Mutational analysis of a minibinder against a CYTH domain protein

The target is a CYTH domain-containing protein from the Patescibacteria group, and the sequence used may represent just one of its domains.

Target sequence: MQTITRKFLVKSVPDLSNLSVTQYNRFYLYNANGVVVRVQSVGGKYELERKADKSELVRNEQKIEITKDEFEVLSKLTDKNILRDSYLISENAKMTLRVYHGKFEGLARAEVSFKSVEEAQNYKPLDWFENEVTNSPLAKDGELLNLSKEEFEELLNKF

The starting binder is a 64-residue miniprotein with two main helices.

Starting sequence: QRDADEEDYRHLEKAAKAWREYFAENPPDAGPEERERRQLIADILDAAYEEAKDANRSRRRDRQ

Folding the sequences together gives this model.
Amino acid sequence: MQTITRKFLVKSVPDLSNLSVTQYNRFYLYNANGVVVRVQSVGGKYELERKADKSELVRNEQKIEITKDEFEVLSKLTDKNILRDSYLISENAKMTLRVYHGKFEGLARAEVSFKSVEEAQNYKPLDWFENEVTNSPLAKDGELLNLSKEEFEELLNKF
Amino acid sequence: QRDADEEDYRHLEKAAKAWREYFAENPPDAGPEERERRQLIADILDAAYEEAKDANRSRRRDRQ
């Protein structure tokens, strides 16, 4: 399935207290050559996922629900993790705000999904969405893990 | 980037091994669907590991 998204940095996070939140704790077992293998905790469910690039716009995905014990067996094998909360801003507009913790504290990223390229191109961001980061290392969890602390802070401060 | 690629490759090796050991030590009591799910996970990890290993070998050969 093809997804079309635009992603924006948010420096002034609004009041999130009334929003639905899904907590993510992702551990990467492989992240190279256009292939990701990871295990994650997502809102109390646990998953193993393999993603493989077919092109710049298309990825094949395999996702399997796993138990908590199975997650623990695999996640303990790596220290490459992403901890974040995903807040639902608008279900109808397919809009979320992703707030990072731990190694990437300070990053908040809005993400909007579209049915078509035309809709994406015509989209006008909300007033509190700031610089678009769709094509930067700040836009993907796997690429974040390749940044040193200093590189992450430099990128975040430039926006 | 290259160092991260080699480290990820070895994490995947460890994961495939740990999963096979876990599966052997904790055989499913549930029906065939649970056994199939656990086997599918093993197959995904083993295939990903072999693919990553082959990619690493090809890159080393191309550089020489």

The site on the target combines strand residues, including Leu29, Tyr30, Val35, Val37, Leu48 and Ile64, with a helix bearing Glu70, Val73, Leu74 and Leu77. A loop containing Asn33 and Gly34 lies at one edge. All structures and effects described here are computed, and none has been confirmed by experiment. Each step mutates the template, the best binder so far, and is judged against it.

1. D8N removes the charge from binder Asp8, which in the first helix touches target Tyr30, hydrogen bonds to the Asn31 backbone and forms a salt bridge with Lys80. The mutation is predicted to be harmless and leaves the template unchanged. Asn8 keeps only the Tyr30 contact, suggesting that the polar links are dispensable.

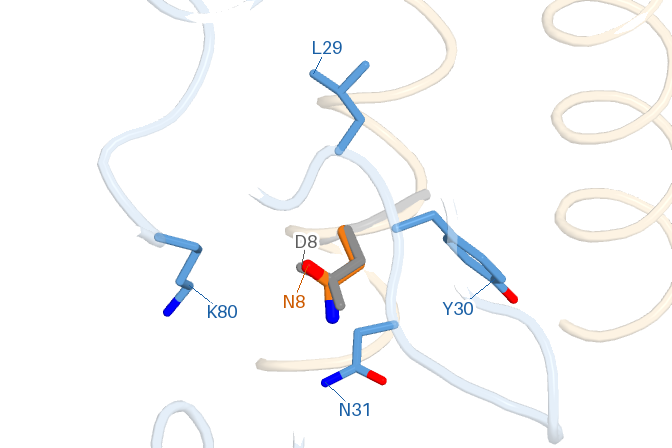
D8N near target Leu29, Tyr30, Asn31 and Lys80, with the old side chain gray, the new one orange and target residues blue. The close-ups each come from a single predicted structure, whose polar contacts are dashed; only those that persist from model to model count as bonds in the text.

2. Y9F alters a first-helix tyrosine that grazes target Tyr30, while R38H replaces a second-helix arginine paired with target Glu70. Together they are predicted to weaken binding and are discarded. Phe9 remains marginal, and His38 hydrogen bonds to Glu70, while binder Arg37 loses its hold on target Ile64 and Glu65. Poorer charge pairing may be responsible, although neither mutation is tested alone.

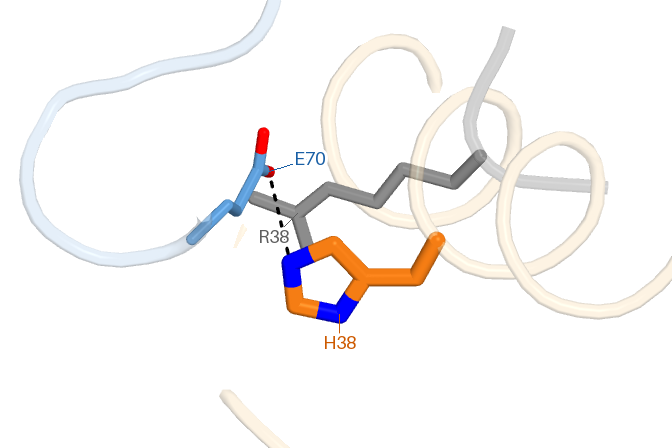
R38H beside target Glu70.

3. A55G removes a second-helix methyl group that just reaches target Asn33. Predicted binding is essentially unchanged, and the template stays. Gly55 has no lasting contact, so the methyl probably contributes little.

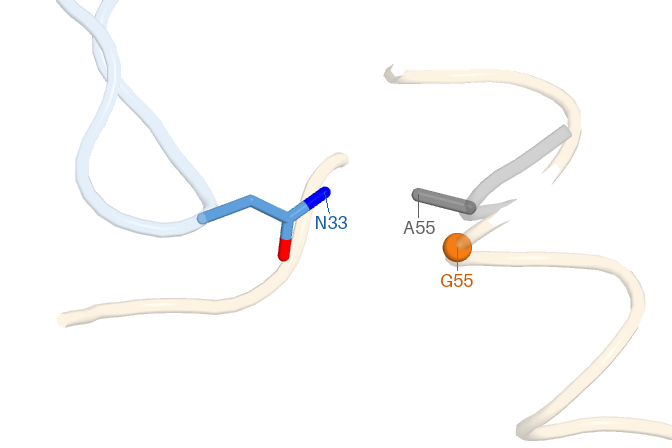
A55G near target Asn33.

4. R37W and L40E change two second-helix residues resting on target Ile64. Binder Arg37 also bonds to the target's Glu65 backbone and pairs with Glu70. The combination is predicted to be severely harmful and is rejected. Trp37 lies on target Ile64, Glu65 and Ile66 without the polar links, and Glu40 still meets Ile64. A bulky ring or a carboxylate against this nonpolar patch could each be costly.

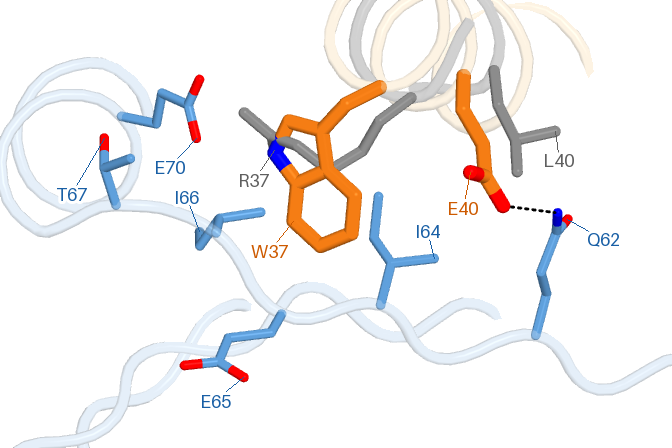
R37W and L40E with target Gln62, Ile64, Glu65, Ile66 and Glu70.

5. Q1L changes the binder's first residue, which has no steady partner, and R37Q neutralizes the arginine that reaches target Ile64, Glu65 and Glu70. Binding is predicted to weaken, so the template stands. Leu1 brushes target Glu143, and Gln37 keeps only the Glu65 backbone bond. Binder Arg38 also loses its salt bridge to Glu70, which may matter, but the two mutations cannot be separated.

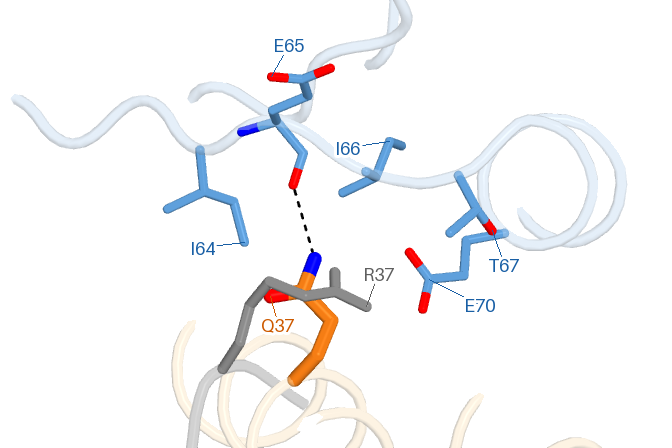
R37Q with target Ile64, Glu65, Ile66 and Glu70.

6. A48V enlarges a second-helix alanine that scarcely reaches target Val37. This is predicted to strengthen binding, and the variant becomes the template. Binder Val48 nestles against target Tyr30, Val35 and Val37. Its branched side chain probably fills a hydrophobic hollow that alanine leaves partly empty.

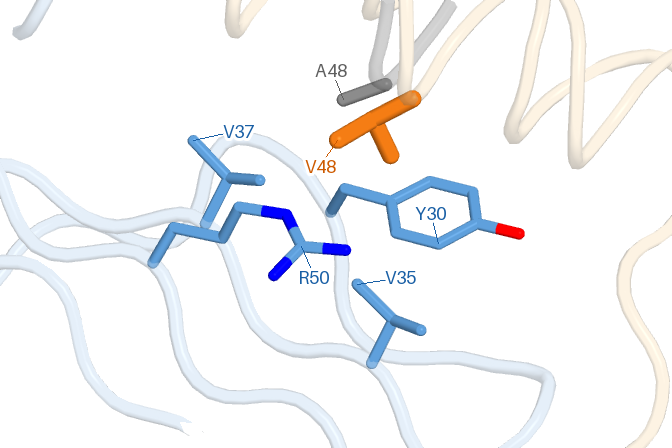
A48V among target Tyr30, Val35, Val37 and Arg50.

7. R2Y acts on the binder's N-terminal loop, where Arg2 now rests on target Ala32 and shares a backbone hydrogen bond with Asn33. The mutation is predicted to be harmful and is dropped. Tyr2 makes no persistent contact. Since tyrosine could form the same backbone bond, the side chain seems to influence where the loop lies.

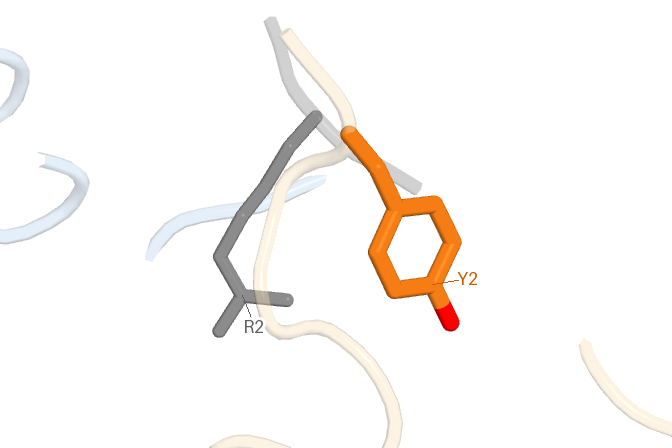
R2Y, with the old binder laid onto the new pose and no target residue close enough to draw.

8. H11F replaces a first-helix histidine touching target Thr78, and E34D shortens a second-helix acid lying near the like charge of target Glu70. The pair is predicted to be helpful, and both mutations enter the template. Phe11 contacts target Leu29 and Leu77 as well as Thr78, whereas Asp34 remains near Glu70. A nonpolar ring between two leucines is the more plausible source of the gain, though its effect is not isolated.

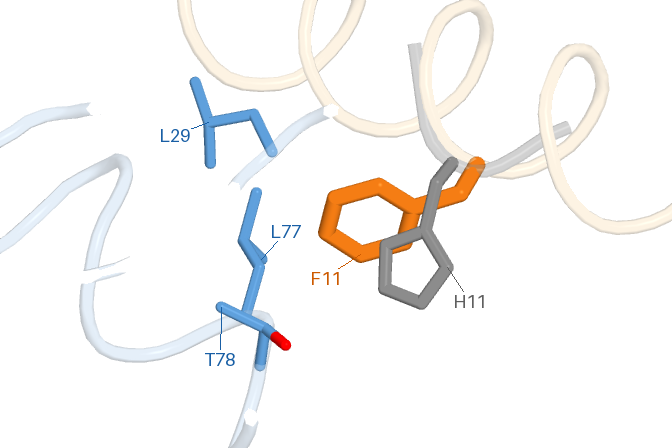
H11F with target Leu29, Leu77 and Thr78.

9. K14F substitutes a ring for a first-helix lysine at the fringe of target Leu77. The predicted effect is neutral, and the mutation is not kept. Phe14 settles on Leu77, but binder Phe11 loses target Thr78 and other contacts shift, so gains and losses may cancel.

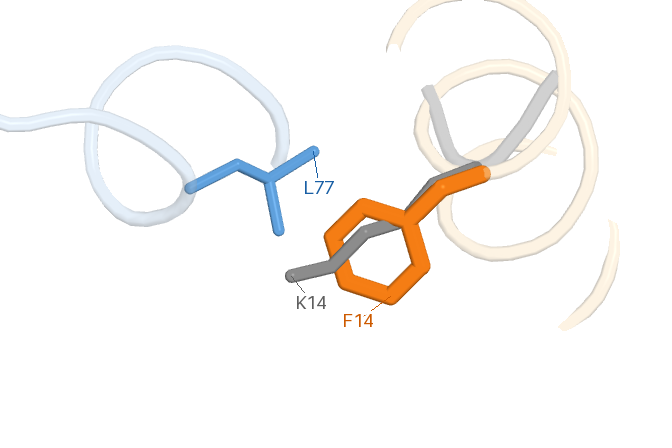
K14F beside target Leu77.

10. L12M changes a first-helix leucine lying on target Tyr30, and R60L a second-helix arginine with no regular partner. They are predicted to be harmless, and the template is retained. Met12 adds target Leu29, Leu60 stays clear of the target, and binder Val48 loses target Val35. Either nonpolar side chain appears adequate at position 12.

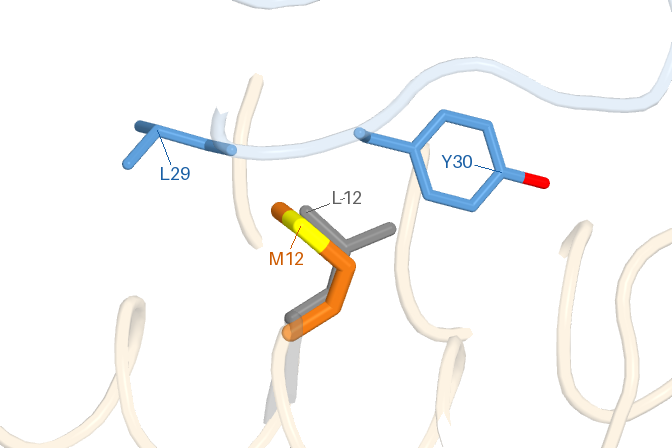
L12M with target Leu29 and Tyr30.

11. R2L puts an aliphatic residue in place of the loop arginine that meets target Ala32 and Asn33. It is predicted to weaken binding and is set aside. Leu2 finds no stable partner, binder Gln1 lets go of target Gly34, and binder Ala4 loses target Tyr30 and Asn33. As with tyrosine, a more hydrophobic residue here appears to unseat the N-terminus.

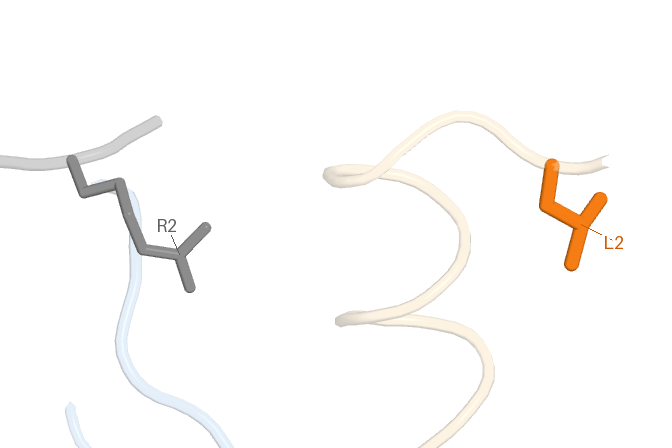
R2L, with the old binder superposed on the new pose and no target residue within drawing range.

12. G31T adds a side chain in the loop between the binder's helices, where glycine makes no steady target contact. Predicted binding holds level, and glycine is retained. Thr31 is likewise out of contact, which probably explains the tolerance.

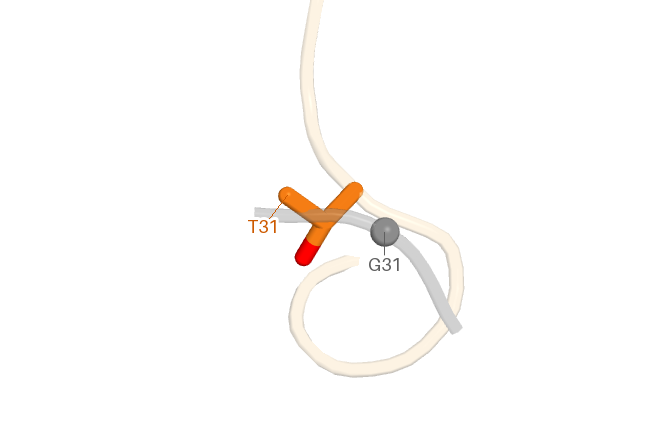
G31T, with no target residue near enough to show.

13. D8F replaces the binder aspartate lying on target Tyr30, and R38H again replaces the arginine paired with target Glu70. This combination is predicted to weaken binding sharply and is rejected. The binder can no longer be placed reliably, so contacts offer no explanation. R38H is common to this step and step 2, which casts suspicion on it, but the bulk of Phe8 may also contribute.

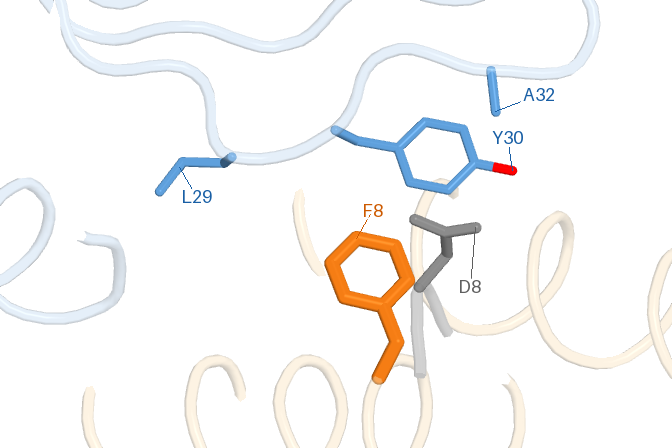
D8F near target Leu29, Tyr30 and Ala32.

14. K14F returns at the edge of target Leu77, now with W19F, which shrinks a first-helix tryptophan lying on target Glu70 and Leu74. The pair is predicted to be harmless but does not displace the template. Phe14 again meets Leu77, and Phe19 keeps both of tryptophan's partners while adding target Val73. Since K14F alone is neutral, the smaller ring seems sufficient for this helix face.

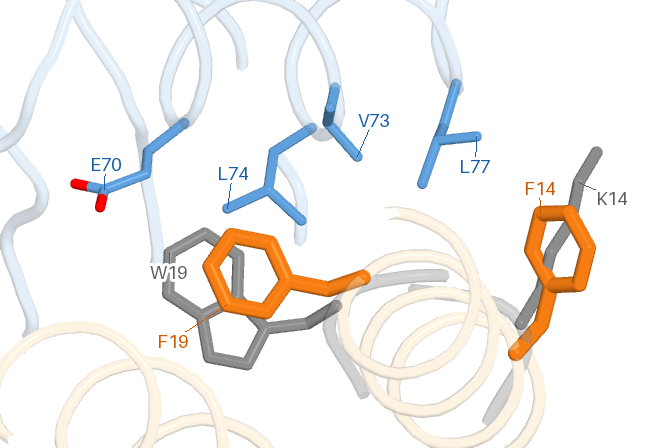
W19F and K14F against target Glu70, Val73, Leu74 and Leu77.

15. Q1E gives a negative charge to the binder's first side chain, where Gln1 now touches target Gly34 and hydrogen bonds to its backbone. No appreciable change in binding is predicted, and glutamine stays. Glu1 only skims Gly34, implying that this terminal bond is worth little.

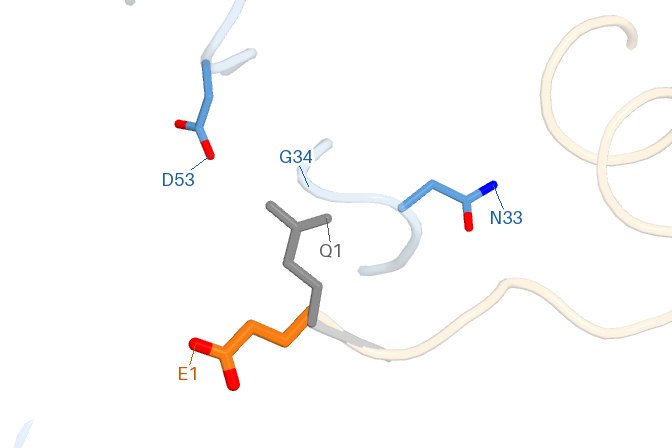
Q1E near target Asn33, Gly34 and Asp53.

16. I41V trims a second-helix isoleucine that sits against target Leu48 and Ile64. The mutation is predicted to be harmless, and the template carries on unaltered. Val41 retains only Ile64, but binder Ile44 now contacts both target residues, perhaps compensating for the missing carbon.

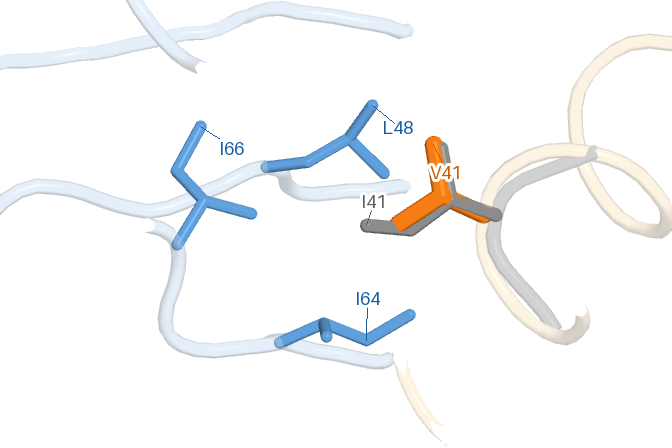
I41V with target Leu48, Ile64 and Ile66.

17. I41Q makes that same contact with target Leu48 and Ile64 polar, while R59N shortens a second-helix arginine that grazes target Asn33. The pair is predicted to be strongly harmful and is discarded. Asn59 remains peripheral, and Gln41 lies among target Leu48, Ile64 and Ile66. Burying an amide among these aliphatic groups is the likely cost, although R59N cannot be excluded.

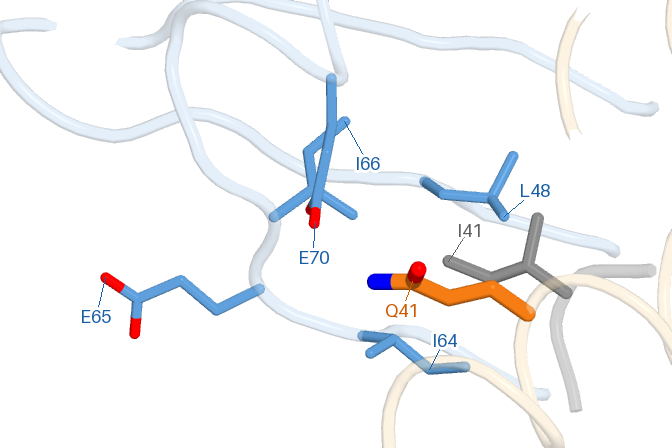
I41Q with target Leu48, Ile64, Glu65, Ile66 and Glu70.

18. R37A truncates the binder arginine that rests on target Ile64, bonds to the Glu65 backbone and pairs with Glu70. The mutation is predicted to be harmless, and the template keeps its arginine. Ala37 hardly reaches Ile64, while binder Arg38 gains packing against Glu70. Losing Arg37's contacts is thus unlikely to explain steps 4 and 5 by itself; the incoming side chains or the accompanying mutations are better candidates.

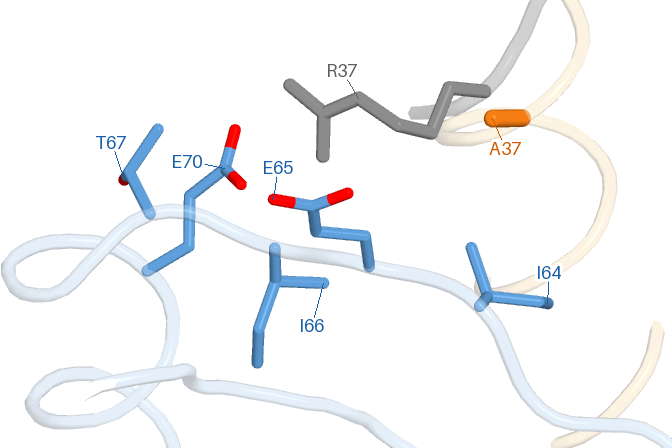
R37A with target Ile64, Glu65, Ile66 and Glu70.

19. A55T enlarges the second-helix alanine at the margin of target Asn33. Its predicted effect is negligible, and it is not adopted. Thr55 makes the same glancing contact, and the tolerance of glycine, alanine and threonine suggests a position outside the core interface.

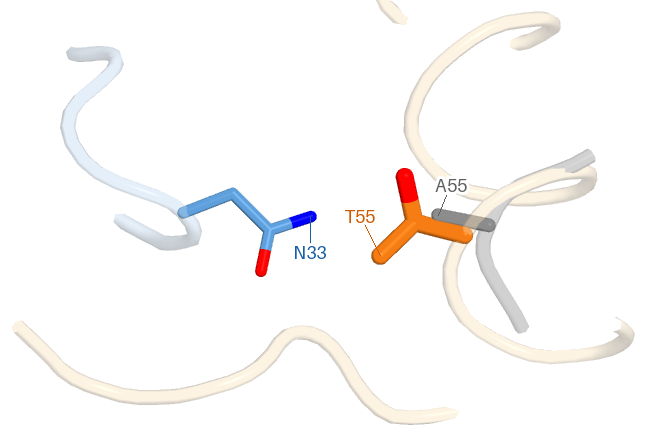
A55T near target Asn33.

The best design overall is the template from step 8, which carries A48V, H11F and E34D and is predicted to bind more strongly than the starting binder.

Final sequence: QRDADEEDYRFLEKAAKAWREYFAENPPDAGPEDRERRQLIADILDAVYEEAKDANRSRRRDRQ

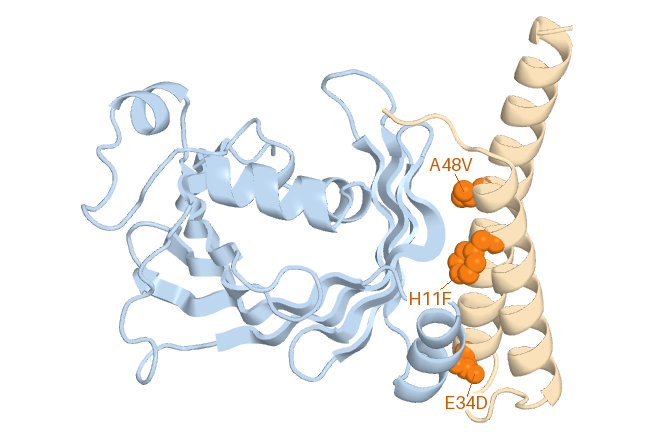
The final complex, with the target pale blue, the binder pale orange and side chains that differ from the start as orange spheres.

The predictions favor a binder that fits the target's nonpolar patches closely. The clearest case is valine at binder position 48, against target Tyr30, Val35 and Val37. Phenylalanine at position 11, against target Leu29, Leu77 and Thr78, is also favored, though tested only with E34D. Position 41 suits isoleucine or valine beside target Ile64, position 19 accepts either tryptophan or phenylalanine on target Leu74, and position 12 accepts leucine or methionine on target Tyr30.

Among polar residues, the predictions favor keeping binder Arg2 at the target's Ala32 and Asn33 and, less certainly, binder Arg38 opposite target Glu70. The salt bridges of binder Asp8 and Arg37 appear expendable, and positions 14, 31 and 55 tolerate the changes tried. Tyrosine and leucine are best avoided at position 2. On the weaker evidence of paired mutations, the predictions also disfavor polar or charged residues at 40 and 41, large rings at 8 and 37, glutamine at 37 and histidine at 38.